Client: The target is a DUF5329 domain-containing protein from Thiothrix.

Target sequence: MQRRLGWVFGLWILWSVPAWASDYQQEIKHLLNYIKTTDCDYQRNGLTYTGSEAVVHVQRKYDYFQAKINSAEDFVRLCATKSELTGQAYQVQCPNQAKQTSAAWLLKELQQFRQ

Starting binder: DFRELKRALEETLGGFERMSPEERRRYARRFLEYFRRQARRNPRLAAIYETAAERLEQLLASDDDASILIFLFEFFELMERRLRR

Folding the sequences together gives this model.
Amino acid sequence: MQRRLGWVFGLWILWSVPAWASDYQQEIKHLLNYIKTTDCDYQRNGLTYTGSEAVVHVQRKYDYFQAKINSAEDFVRLCATKSELTGQAYQVQCPNQAKQTSAAWLLKELQQFRQ
Amino acid sequence: DFRELKRALEETLGGFERMSPEERRRYARRFLEYFRRQARRNPRLAAIYETAAERLEQLLASDDDASILIFLFEFFELMERRLRR
Repeated sequence: MQRRLGWVFGLWILWSVPAWASDYQQEIKHLLNYIKTTDCDYQRNGLTYTGSEAVVHVQRKYDYFQAKINSAEDFVRLCATKSELTGQAYQVQCPNQAKQTSAAWLLKELQQFRQ
Repeated sequence: DFRELKRALEETLGGFERMSPEERRRYARRFLEYFRRQARRNPRLAAIYETAAERLEQLLASDDDASILIFLFEFFELMERRLRR
């Protein structure tokens, strides 16, 4: 004889703010620190920057785009992907590694942070 | 003049919340004229200035004032770095 699972099963989802929604601000803070402390060269518009220089620019974009940002992925797309001046993708070159885009570099770190 | 435009924009970046959307767009249109003039005057760099002008036109056609201000800031930063060299 199978019992009914009951009506309560669907109610506990309705009011909780998902933990991942509250956590995206922590994810962005982690990514900003990851940029700030990197040994890699950050490259934009044909110029090379240290991590501590690059994070100042990325933080500025975050401040101006904040109303449009609802996830760490939005942060990467709007703040750390490409120049508003040239449309060129930001590049990162770590010691003894091939150059890669800033977006790929940060999204990989985001994936690792979430694990 | 470019130096006057740069100084005026730098002075107003600290007062960003006071700048109206119309004021931001007015300064941006001055830079659009500047980029087009530089593209005509400098054939070797014309593609760079033409690309910047095209992007600024696209930004002015949108309601994205934050992107316009970041565009201008990136230009000033690039110019400052070139002047230090």

Consultant: All structures and binding effects here are computed predictions, not measurements.

Client: Does the binder gain or lose affinity with E74K/F75Y/L78M? E74 hydrogen-bonds to target H57, S83, Y90 and the E84–L85 backbone. F75 and L78 rest on target L85, L78 also on L47.

Consultant: It loses much predicted affinity, and no reliable pose emerges. Reversing the charge within that hydrogen-bond network is a likely cause, though the mutations aren't separated.

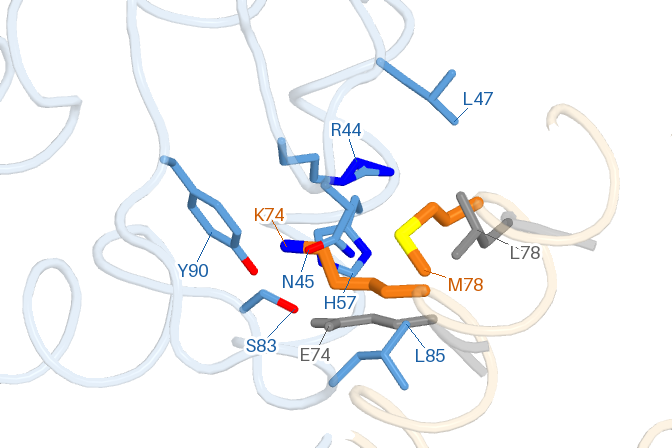
E74K and L78M overlaid on the parent's pose near target H57, S83 and L85, with old side chains gray, new ones orange and target residues blue. Throughout, dashed lines are the polar contacts of just the one model drawn; the discussion ignores those that don't recur across predictions.

Client: Does L69I/F73W make it less sticky? L69 lies against target Y64, and F73 against target R60.

Consultant: No, it is predicted to be about equally sticky, so the parent stays. Both replacements keep those contacts, as suits conservative changes.

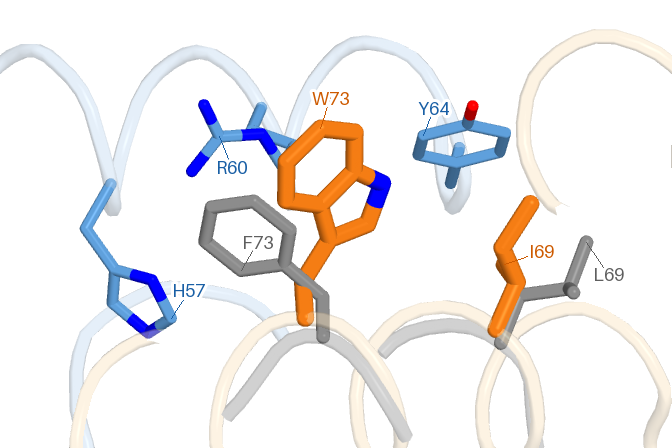
L69I/F73W beside target R60 and Y64.

Client: What's the verdict on I70R/R81A? I70 nestles among target R60, K61, Y64, F65 and E84. R81 touches target L47 and Y49, bonds to T48's backbone and pairs with E53.

Consultant: Unfavourable, with far weaker predicted binding and no trustworthy pose. Arginine may be repelled by target R60 and K61, while alanine is too short for R81's contacts.

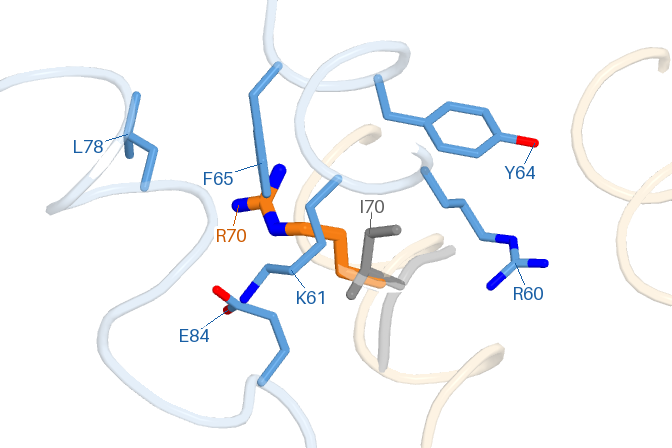
I70R overlaid on the parent's pose, among target R60, K61, Y64 and F65.

Client: How would you judge R55L/L78F? R55 forms a salt bridge and backbone hydrogen bond with target E84 and touches L85 and T86. L78 meets target L47 and L85.

Consultant: Unfavourable; predicted binding drops sharply. F78 keeps both partners, but L55 only grazes target L85, and binder D64 loses its salt bridge to target K68. Losing the polar contacts at 55 may contribute.

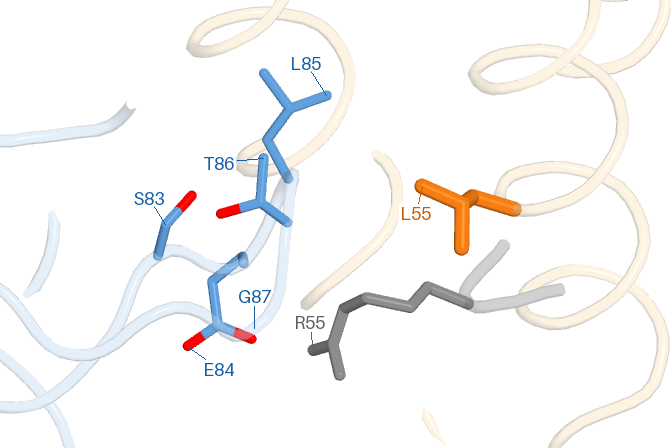
R55L beside target E84, L85 and T86.

Client: Is A66I/E77V a gain or a loss? A66 sits against target Y64 and F65, and E77 forms a salt bridge with target R44.

Consultant: A loss of predicted affinity. The binder shifts, leaving V77 on target R60 and I66 just brushing target L78. Added bulk at 66 or the missing salt bridge could dislodge it.

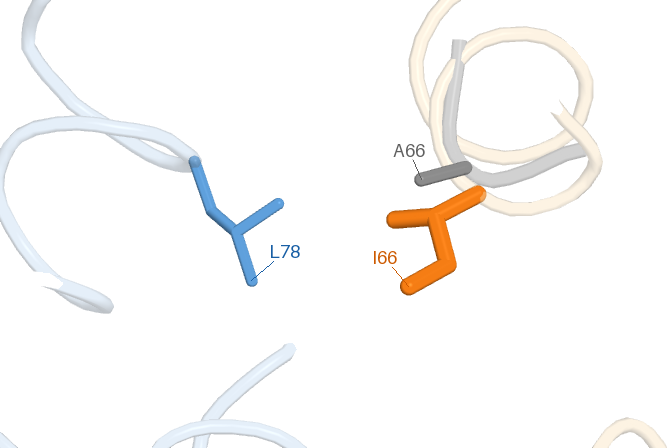
A66I near target L78, with the parent overlaid on the new pose.

Client: Is F71I/E74D/L78M less sticky? F71 covers target E84 and L85, E74 holds its hydrogen-bond network, and L78 meets target L47 and L85.

Consultant: Yes, less sticky in the model. I71 keeps its partners, but M78 moves to target N45. D74 pairs with target R44 and retains only S83 from the network, probably because aspartate is shorter.

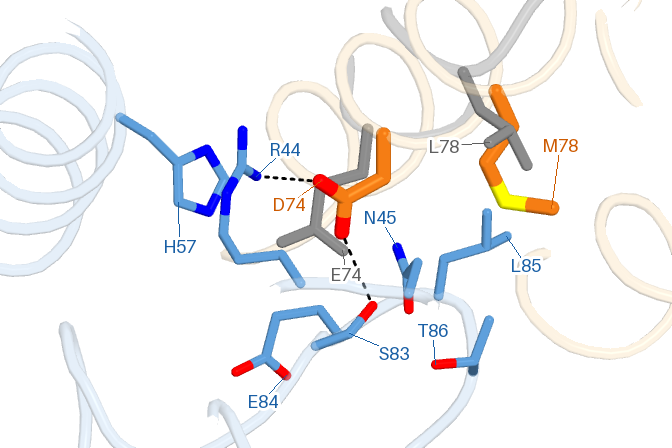
E74D and L78M near target R44, N45, S83 and L85.

Client: What's the verdict on L5V/L59H? L5 has no consistent target contact, and L59 only skims target E84.

Consultant: Favourable: predicted binding improves, and this becomes the parent. H59 lies against target E84 and hydrogen-bonds to its backbone, which leucine's side chain cannot do. That plausibly explains the gain, though V5, still without steady contact, could contribute. Binder E74 gives up its bonds to target H57 and Y90.

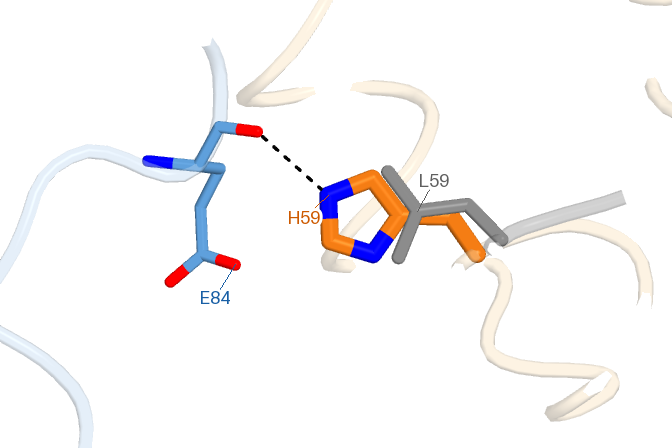
L59H beside target E84.

Client: What verdict would you give L69Y/F73H? L69 touches target Y64, and F73 target R60.

Consultant: Neutral; predicted binding is about flat, so the parent stands. Y69 hydrogen-bonds to target Y64 and H73 to target R60, perhaps merely replacing bonds to water.

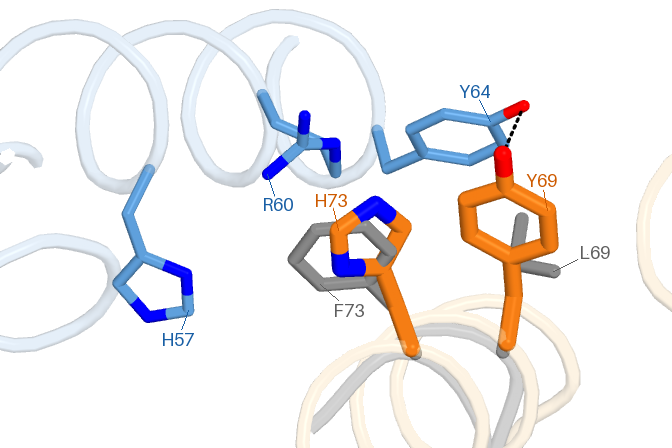
L69Y/F73H beside target R60 and Y64.

Client: Does affinity rise or fall with A66F/F73D? A66 contacts target Y64 and F65, and F73 target R60.

Consultant: Predicted affinity falls, although D73 forms a salt bridge with target R60. Both F66 and neighbouring binder S67 lose touch with target F65, suggesting the ring is too bulky here.

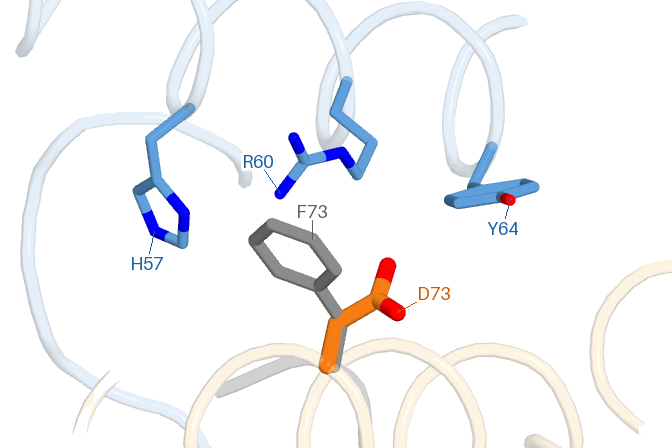
F73D beside target H57, R60 and Y64.

Client: Does R55Q/S67A reduce stickiness? R55 pairs with target E84 and lies along L85, T86 and G87, near positive K82. S67 touches target F65.

Consultant: No, it is predicted to be stickier and becomes the parent. Q55 gives up the salt bridge but keeps the packing without repelling target K82. A67 offers target F65 a nonpolar surface. Either could help.

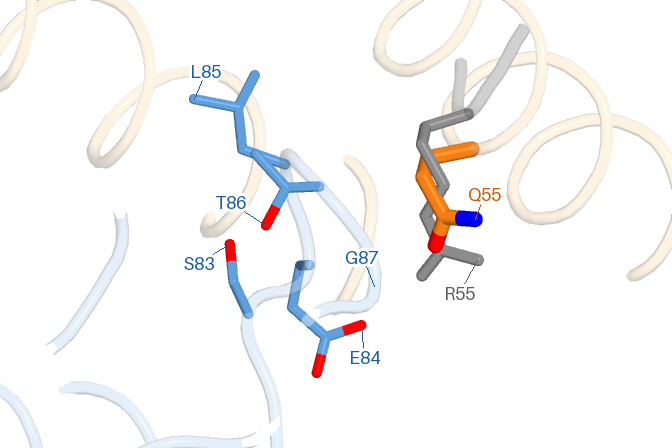
R55Q along target E84, L85, T86 and G87.

Client: And the verdict on A67Y/L69M/E74V? A67 touches target F65, and L69 target Y64. E74 now hydrogen-bonds to target N45, S83 and E84's backbone.

Consultant: Unfavourable, with far weaker predicted binding. Y67 adds a hydrogen bond to target K68 and M69 keeps its contact, but V74 touches only target L85. The missing bonds at 74 are the likeliest cause.

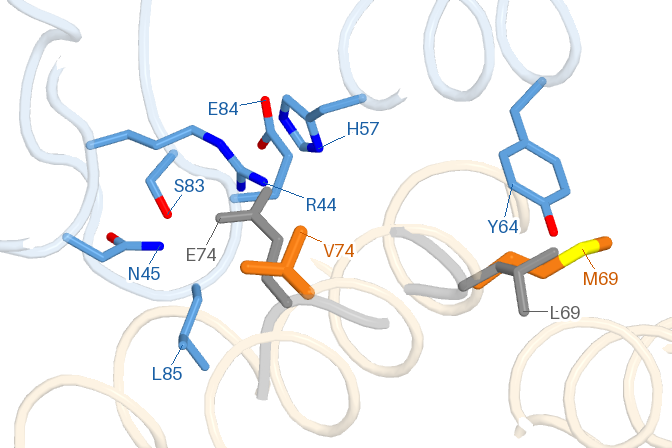
E74V and L69M near target Y64, S83 and L85.

Client: How would you rate A67K/I70H? A67 rests on target F65, and I70 on target R60, K61, Y64 and E84.

Consultant: Unfavourable; predicted binding goes down. Both keep their partners, and K67 also reaches target E84, so the contacts explain little. Polar groups may be costly to bury here.

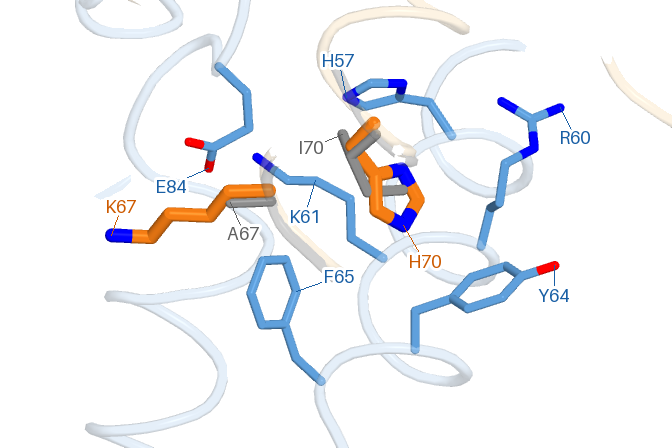
A67K/I70H among target R60, K61, Y64, F65 and E84.

Client: Does E17Q/E77L gain or lose affinity? E17 hydrogen-bonds to target Y64, while E77 pairs with target R44 and bonds to Y49.

Consultant: It loses a great deal of predicted affinity, and the binder slips. Q17 bonds to target Y64's backbone, and L77 lands on target R60, as V77 did. That repeat suggests E77 helps position the helix.

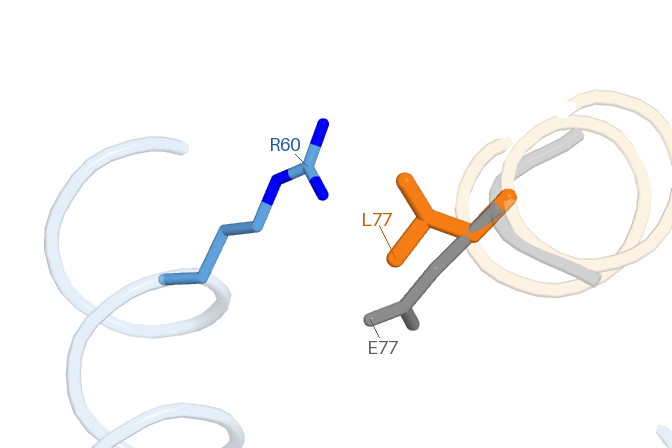
E77L near target R60, with the parent overlaid on the new pose.

Client: Is F71Y/E74D less sticky? F71 covers target E84 and L85, and E74 bonds to target N45, S83 and E84's backbone.

Consultant: Yes, far less sticky by prediction. Y71 loses target E84, and D74 trades those hydrogen bonds for a salt bridge to target R44. Again, the right charge seems insufficient without glutamate's reach.

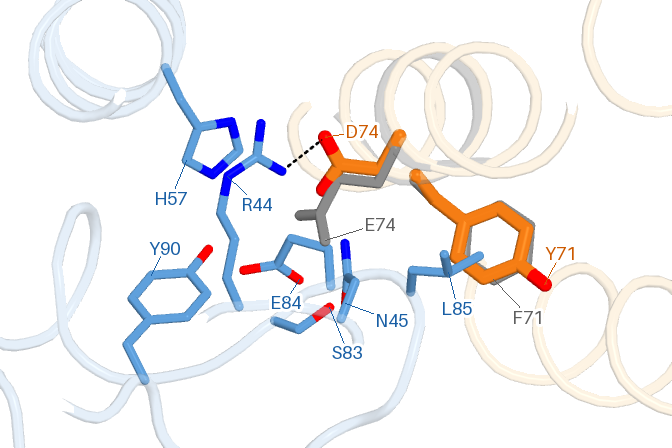
F71Y/E74D near target R44, E84 and L85.

Client: What's the verdict on A67L/E74M? A67 meets target F65, and E74 also lies against target H57 and L85 while making its hydrogen bonds.

Consultant: Unfavourable, with much weaker predicted binding. L67 keeps its contact, and M74 fills the site, touching target H57, S83, E84, L85 and Y90 without hydrogen bonds. Shape alone apparently isn't enough.

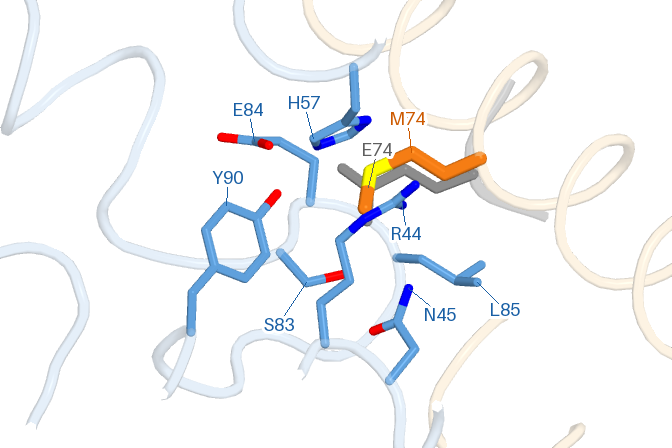
E74M among target H57, S83, L85 and Y90.

Client: What verdict would you give E17Y/Q55R/A66V? E17 bonds to target Y64, Q55 lines target L85 through G87, and A66 touches target Y64 and F65.

Consultant: Unfavourable; predicted binding goes down steeply. Y17 has no lasting contact, and V66 loses target Y64. R55 regains its salt bridge with target E84 but again nears K82. Any of these could be responsible.

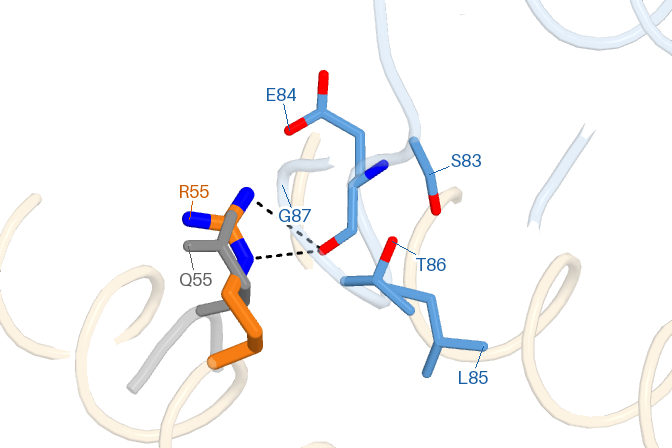
Q55R beside target E84, L85 and T86.

Client: Does A66G/L69Y/F73R gain or lose affinity? A66 touches target Y64 and F65, L69 target Y64, and F73 target R60 and Y64.

Consultant: It gains predicted affinity and becomes the parent. G66 hardly meets its old partners, Y69 spans target R60 and Y64, and R73 lies against target R60 despite their like charges. The contacts don't clearly explain the gain; glycine may relieve crowding, since larger residues at 66 appeared only in designs predicted to be weaker.

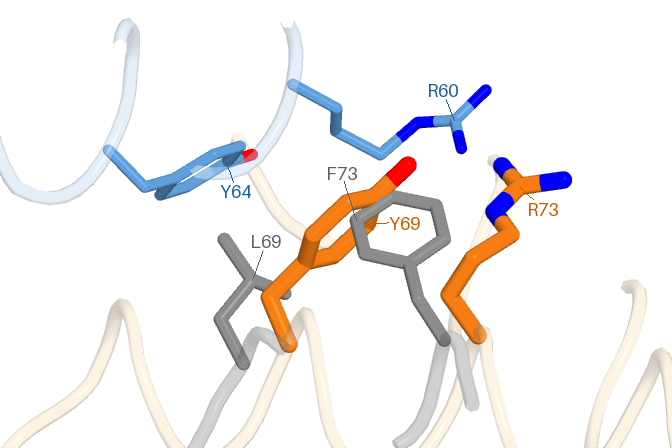
L69Y and F73R beside target R60 and Y64.

Client: Which design is best overall?

Consultant: That one, carrying L5V/R55Q/L59H/A66G/S67A/L69Y/F73R. It is predicted to bind far better than the start, with a confidently modelled interface.

Final binder: DFREVKRALEETLGGFERMSPEERRRYARRFLEYFRRQARRNPRLAAIYETAAEQLEQHLASDDDGAIYIFLREFFELMERRLRR

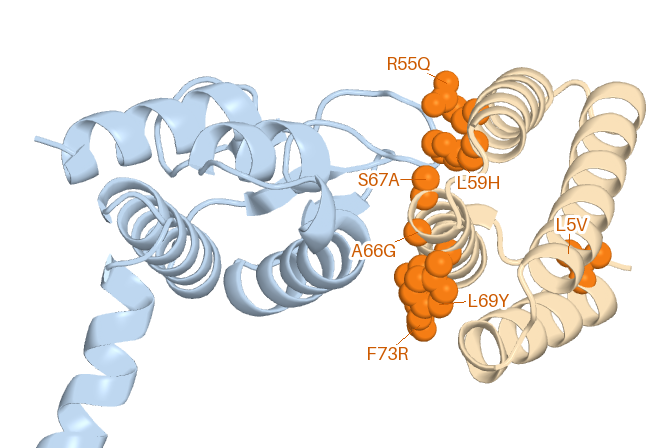
The final complex, with the target pale blue, the binder pale orange and side chains differing from the start as orange spheres.

Client: What does this target want from a binder?

Consultant: The predictions favour an interface carried mainly by the binder's fourth helix, though mutations came in groups, so individual roles are inferred. Keep E74 for hydrogen bonds to target N45, S83 and E84's backbone, and E77 for target R44 and Y49. Keep hydrophobic I70 against target R60, K61 and F65, with F71, F75 and L78 around target L85. Binder R81 lies along target L47 through Y49, and binder D64 pairs with target K68.

On the third helix, the predictions favour neutral, polar Q55 by target L85 and T86, and H59 bonding to target E84's backbone. Small residues suit binder positions 66 and 67, while 69 and 73 tolerate varied large side chains near target R60 and Y64.

Avoid replacing E74, even with aspartate, and avoid hydrophobic residues at 77, polar ones at 70 and bulk at 66. An added salt bridge alone is no assurance of better predicted binding.